# Designing a minibinder against archaeal ribosomal protein uL23

The binder covered a surface of the archaeal large ribosomal subunit protein uL23 where two helical stretches lie beside a short strand and loop. Nonpolar side chains filled the middle of this patch, with polar and charged groups around its rim.

Target sequence: MALIKYPITTEKAIGMIELQNKIVFVVDKSATKPGVKEEVEKTFGVKVAQVNILITPKGQKRAYVKLAKGFSADEVAAKMGVA

Starting binder, a helical protein of 94 residues: SYAPLFYRELHRNIRMAERLLRQGGSIRPIGAYILFAFWFRNHLMAAIEESARALGMSAAELRRRLRRNRRTLRRLRREFRREARRRARAAHHD

In silico complex, binder last:
Amino acid sequence: MALIKYPITTEKAIGMIELQNKIVFVVDKSATKPGVKEEVEKTFGVKVAQVNILITPKGQKRAYVKLAKGFSADEVAAKMGVA
Amino acid sequence: SYAPLFYRELHRNIRMAERLLRQGGSIRPIGAYILFAFWFRNHLMAAIEESARALGMSAAELRRRLRRNRRTLRRLRREFRREARRRARAAHHD
């Protein structure tokens, strides 16, 4: 996985999964919205509705990935068990 | 190397999923913790030699631990699915 470094799994970030169907990743400085979308869809077997990217005050690049309707974290966990 | 971070996060996410399942509280974040634990475990396994080196153990030892983690995660996923179905049925029958 070239663009995604790792997911953020703090209680706040997990709350966004539950309430907004968004997953937060730390991404490479070269990451683009289309690149992140493609990598997430391939890695997790889901559809992505939207990607927003921001840079934190400390210089860390984060991608906020909203899953498309019909895909949720619990459904993704069920599918990931094949790995 | 992300290996020390990933190894800590793998186990933390497992513990969070186990805690939420035991408590009987909100079930919705459990799937996320299981997903991310699988993610961390799979990345450590994909780079097993480098991960083991960074963690100060043999590749054979780390592989054994990660296989045990996968079995735990598969069990937690089954428990999660069962609990989710049980709550859905209870909500419709009362």

Binder helix 1 ran along target Lys5, Tyr6 and Thr9. Helix 2 covered target Pro7, Ile14, Ile17, Glu18 and Met80, while helix 4 reached the target's C-terminal end.

All structures and effects on binding were computational predictions, and none was measured. Each variant carried substitutions in the binder and was compared with the parent, the best design up to that point.

## 1. F40Q

With F40Q in place, predicted binding was far weaker than for the parent. Phe40, in binder helix 2, had rested against target Pro7 and Thr9, whereas the glutamine variant could not be placed reliably. A flexible amide was probably a poor substitute for an aromatic face against the proline ring.

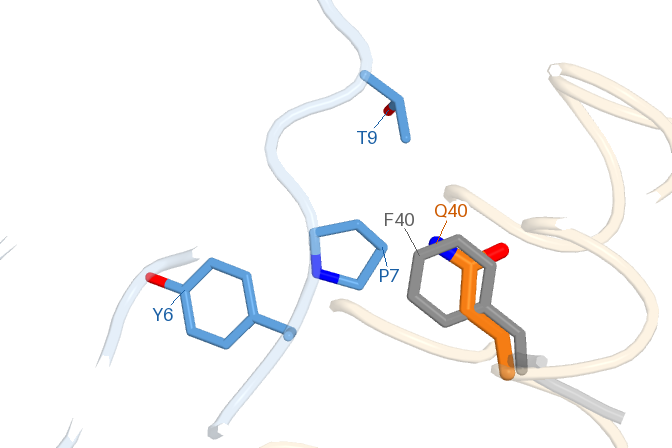
F40Q near target Tyr6, Pro7 and Thr9, with the old side chain gray, the new one orange and target residues blue. Here and below, any dashes link polar atoms that lie close in one sampled model; the discussion ignores those that don't recur across predictions.

## 2. R70L+R81K

R70L+R81K improved predicted affinity and became the parent. In binder helix 4, Leu70 gave up arginine's hydrogen bond to the backbone of target Ala83, while Lys81 kept the packing and backbone hydrogen bond at target Ala78. Binder Pro29 newly touched target Ile14. These contacts did not clearly explain the gain, and neither substitution could be credited alone.

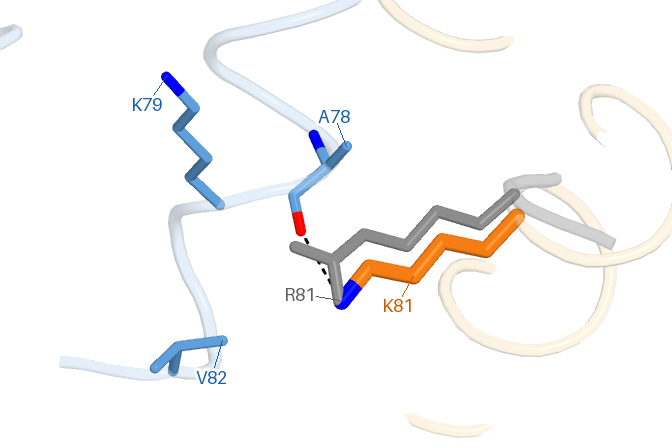
R81K beside target Ala78, Lys79 and Val82.

## 3. R12F

For modelled binding, R12F was strongly detrimental. Arg12, in binder helix 1, had hydrogen-bonded to the side chain and backbone of target Thr9, which phenylalanine only grazed. A bulky, rigid ring may have been hard to accommodate beside this polar loop.

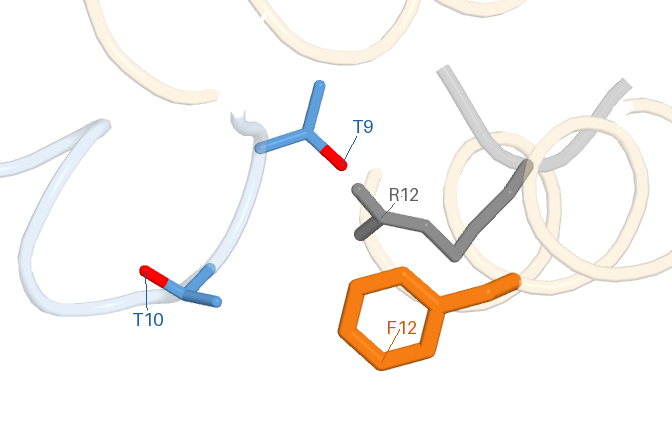
R12F near target Thr9 and Thr10.

## 4. F6V+A32I

With F6V+A32I, the binder was predicted to underperform the parent by a wide margin. Val6 still met target Tyr6, and Ile32 reached target Ile14 as well as Ile17. However, the binder shifted, and its Arg28 lost a hydrogen bond to the backbone of target Glu18. Crowding at position 32 or a smaller side chain at position 6 could have been responsible.

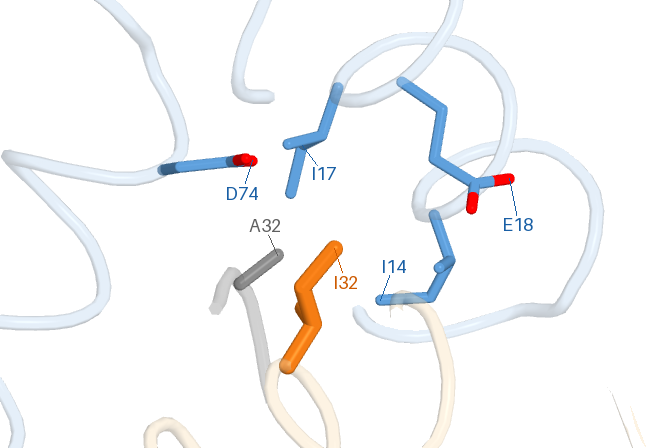
A32I among target Ile14, Ile17, Glu18 and Asp74.

## 5. P29R

The substitution P29R brought a computed improvement and was carried forward. Like proline, Arg29 in binder helix 2 lay against target Ile14 and Glu18, but it added a salt bridge to Glu18. A long side chain with a positive tip plausibly suited this junction of nonpolar and acidic surface, although binder helix 4 lost some contact with target Ala78 and Gly81.

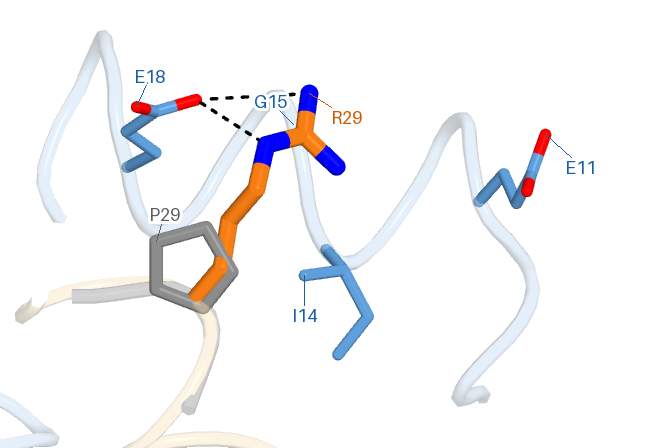
P29R with target Glu11, Ile14, Gly15 and Glu18.

## 6. F6E+R29I

The F6E+R29I variant showed greatly diminished predicted binding. Binder Glu6 did not maintain phenylalanine's contact with target Tyr6. Ile29 still touched target Ile14 and Glu18 but could form no salt bridge. Either loss may have mattered, and new contacts from binder helix 4 did not compensate.

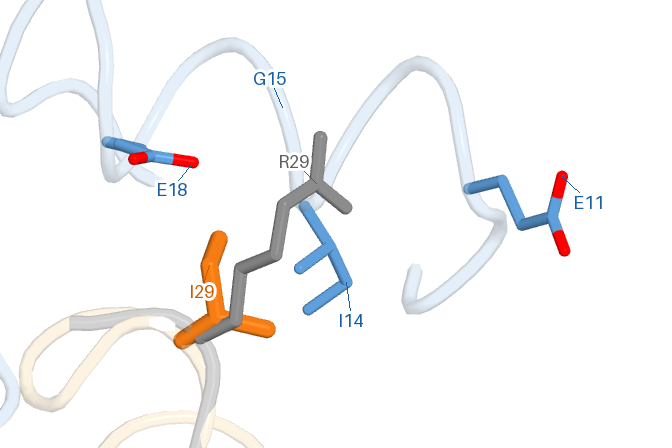
R29I with target Glu11, Ile14, Gly15 and Glu18.

## 7. N13S

With N13S, predicted binding was about the same as for the parent, which was retained. Asn13, in binder helix 1, had hydrogen-bonded to target Thr9, while the shorter serine made no lasting contact. That bond therefore seemed dispensable.

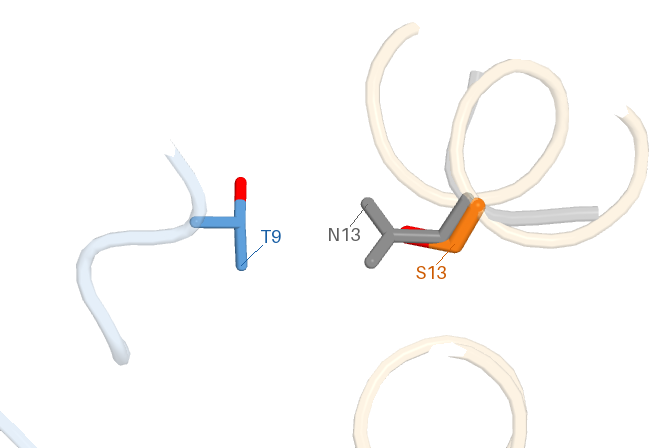
N13S beside target Thr9.

## 8. R28N

R28N weakened predicted affinity. Both arginine and asparagine, early in binder helix 2, touched target Glu18, so the direct contacts did not explain the decline. Removing a positive charge near target Glu18 and Asp74 was one possible cause.

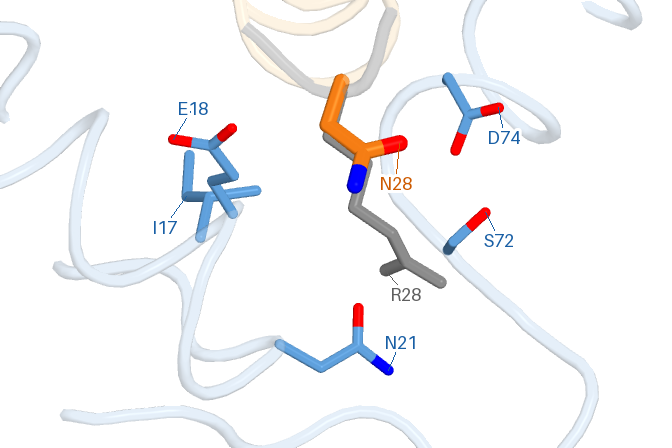
R28N among target Ile17, Glu18, Asn21, Ser72 and Asp74.

## 9. Y2Q+N13H

For computed binding, Y2Q+N13H was highly detrimental. Tyr2, at the start of binder helix 1, had leaned on target Lys5 and Tyr6, but glutamine reached only Tyr6. Binder His13 kept the hydrogen bond to target Thr9 and also nestled against it, while binder Phe40 lost contact with that threonine. This variant alone could not separate the two effects.

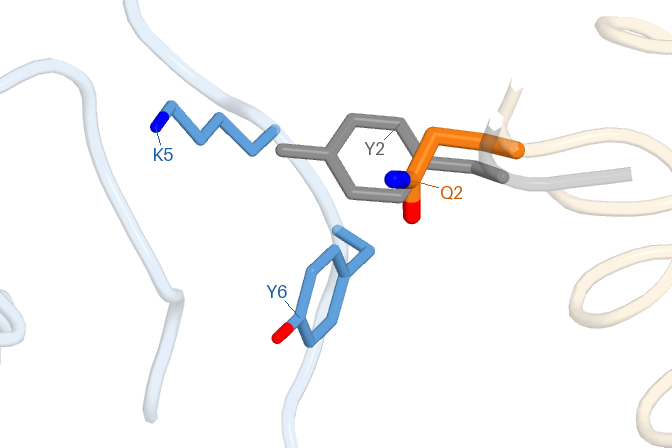
Y2Q next to target Lys5 and Tyr6.

## 10. N13D

With N13D, the binder was expected to fall far short of the parent. Aspartate scarcely reached target Thr9, and neighboring binder Arg12 also lost a hydrogen bond to it. Since serine had been tolerated without asparagine's bond, the negative charge was the likelier problem.

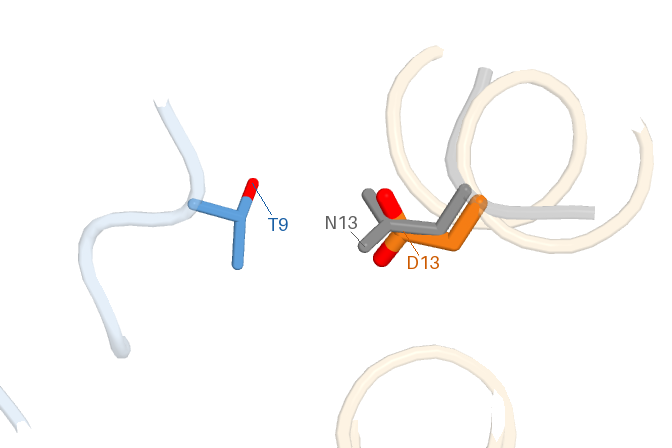
N13D beside target Thr9.

## 11. F40L+F80Q

The pair F40L+F80Q produced a decline in predicted binding. Leu40 lost phenylalanine's hold on target Pro7 and Thr9, and Gln80, in binder helix 4, lost contact with target Asp74 and Ala78. The binder also moved on the surface. The result agreed with a preference for a ring at position 40, though F80Q may have contributed.

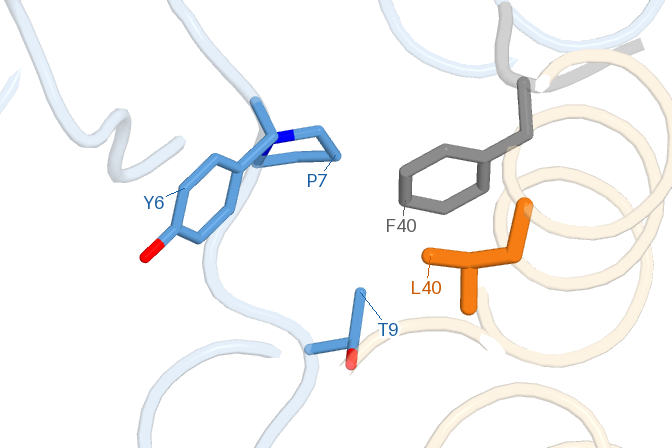
F40L near target Tyr6, Pro7 and Thr9.

## 12. N13H

N13H alone left modelled binding essentially preserved, and the parent stayed. Histidine hydrogen-bonded to target Thr9, as asparagine had, and added packing, while binder Glu9 lost its bond to that residue. This pointed to Y2Q, alone or in combination, as the source of the large loss in variant 9.

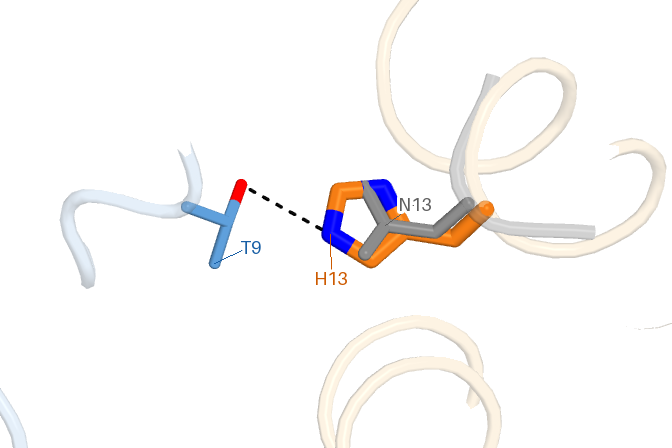
N13H beside target Thr9.

## 13. R29H

With R29H, predicted binding was much weaker than for the parent. Histidine still touched target Ile14 and Glu18, but an ordinary hydrogen bond to Glu18 replaced the salt bridge. Being shorter and mostly uncharged, it probably complemented this acidic edge less well.

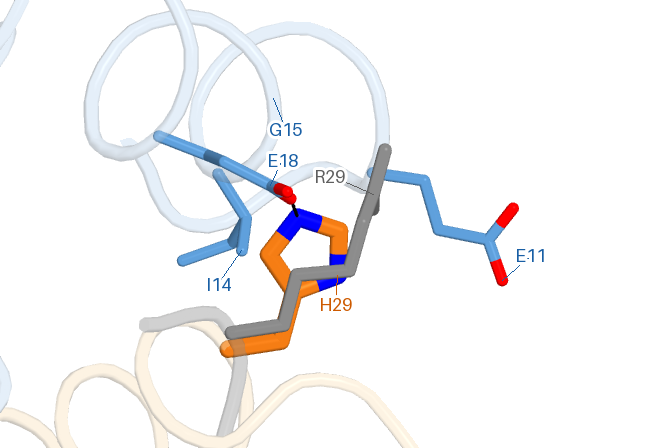
R29H with target Glu11, Ile14, Gly15 and Glu18.

## 14. L35N

L35N improved predicted affinity and gave a new parent. Leu35, in binder helix 2, had contacted target Phe44, Ala73, Val76, Ala77 and Met80, whereas asparagine touched only Ala77 and Ala78. Neighboring binder Phe36 now reached target Ala77 and Met80, and binder Met16 met target Glu11. Giving up hydrophobic contact usually costs binding, but here it may have let Phe36 settle more fully onto the target.

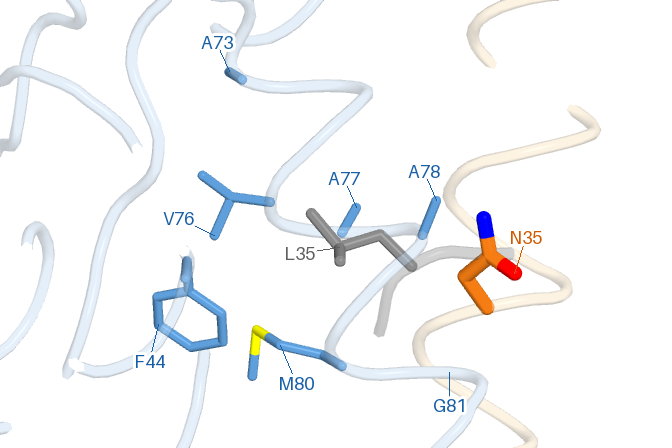
L35N among target Phe44, Ala73, Val76, Ala77, Ala78, Met80 and Gly81.

## 15. L5I+R29K

For predicted binding, L5I+R29K was neutral and was not kept. Binder Ile5 met target Tyr6 as leucine had. Lys29 retained contact with target Ile14 and Glu18 but showed no salt bridge. Length and positive charge may thus have mattered more than that particular pairing, although R29K was not tested alone.

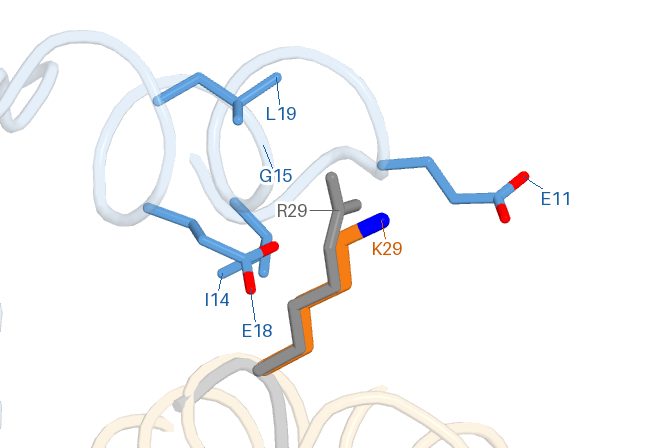
R29K with target Glu11, Ile14, Gly15, Glu18 and Leu19.

## 16. R12T

With R12T, the binder was predicted to match the parent, which remained in place. Threonine lost arginine's hydrogen bonds to target Thr9, and binder Arg19 lost a salt bridge to target Glu11. The earlier R12F penalty therefore probably came from the ring itself more than from missing bonds.

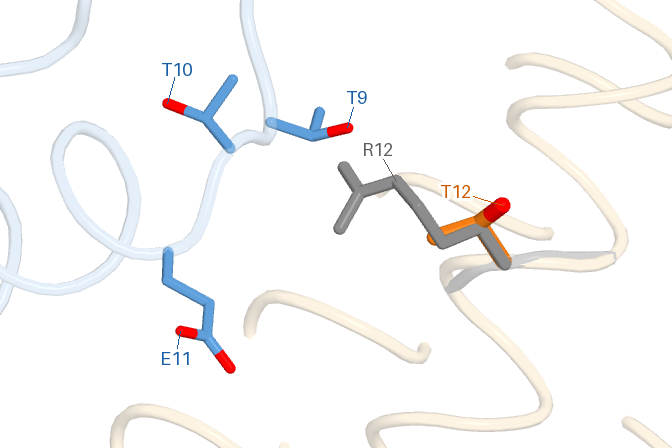
R12T near target Thr9, Thr10 and Glu11.

## 17. N35Q

N35Q made no appreciable change to computed binding and was not adopted. The longer amide kept asparagine's contacts with target Ala77 and Ala78 and extended to Gly81. Either polar side chain seemed to suit this position.

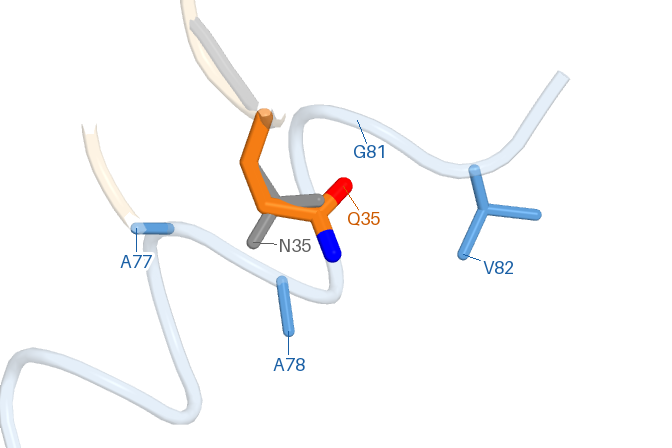
N35Q with target Ala77, Ala78, Gly81 and Val82.

## 18. E9Q

The E9Q variant preserved predicted binding without displacing the parent. Gln9, in binder helix 1, hydrogen-bonded to target Thr9 as glutamate had, so the charge appeared unnecessary. Binder Arg12 lost a bond to Thr9, and binder Arg19 its salt bridge to target Glu11, at no evident cost.

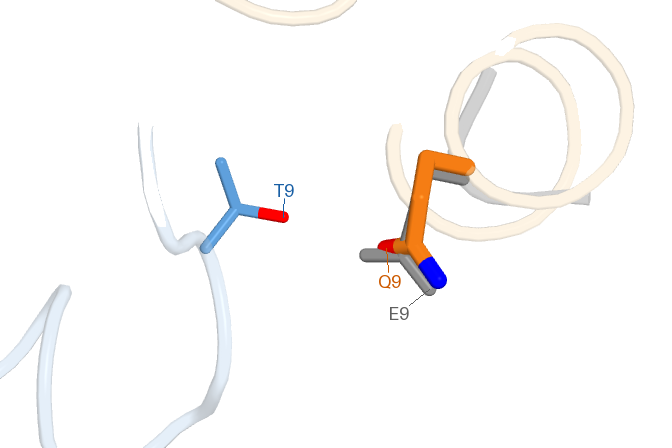
E9Q beside target Thr9.

## What the target wants from a binder

The best design was variant 14, which carried P29R+L35N+R70L+R81K. Its predicted binding was far better than that of the starting design, and its interface was modelled with confidence.

Final sequence: SYAPLFYRELHRNIRMAERLLRQGGSIRRIGAYINFAFWFRNHLMAAIEESARALGMSAAELRRRLRRNLRTLRRLRREFKREARRRARAAHHD

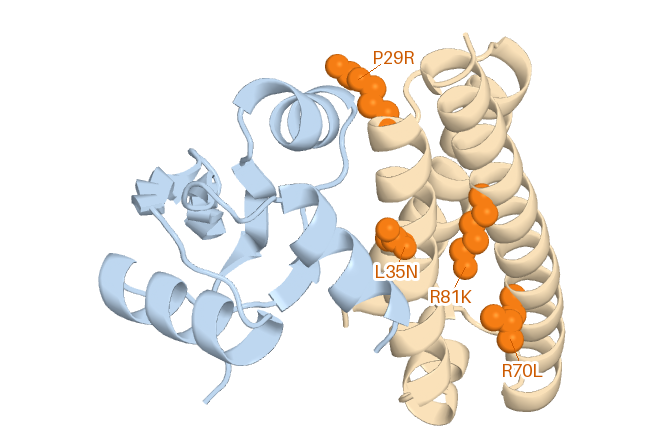
The final complex, with the target pale blue, the binder pale orange and side chains that differ from the start as orange spheres.

The predictions favored an aromatic center on binder helix 2. Phe40 covered target Pro7 and Thr9, and both variants that replaced it fared worse. Binder Phe36 and Trp39 spread over the nonpolar surface from target Pro7 to Met80, though neither was varied. Beside them, position 35 did better with an amide than with leucine.

Near target Glu18, the predictions favored long, positively charged side chains: arginine at binder position 28, and arginine or possibly lysine at 29. Paired substitutions more tentatively supported keeping binder Tyr2 and Phe6 against target Tyr6, and a small residue at position 32. In binder helix 4, Leu70 and Lys81 were favored as a pair.

Around target Thr9, binder positions 9, 12 and 13 accepted several polar side chains, and individual hydrogen bonds seemed to matter little. The clearest choices to avoid, by these predictions, were phenylalanine at binder position 12, aspartate at 13, histidine at 29 and glutamine at 40.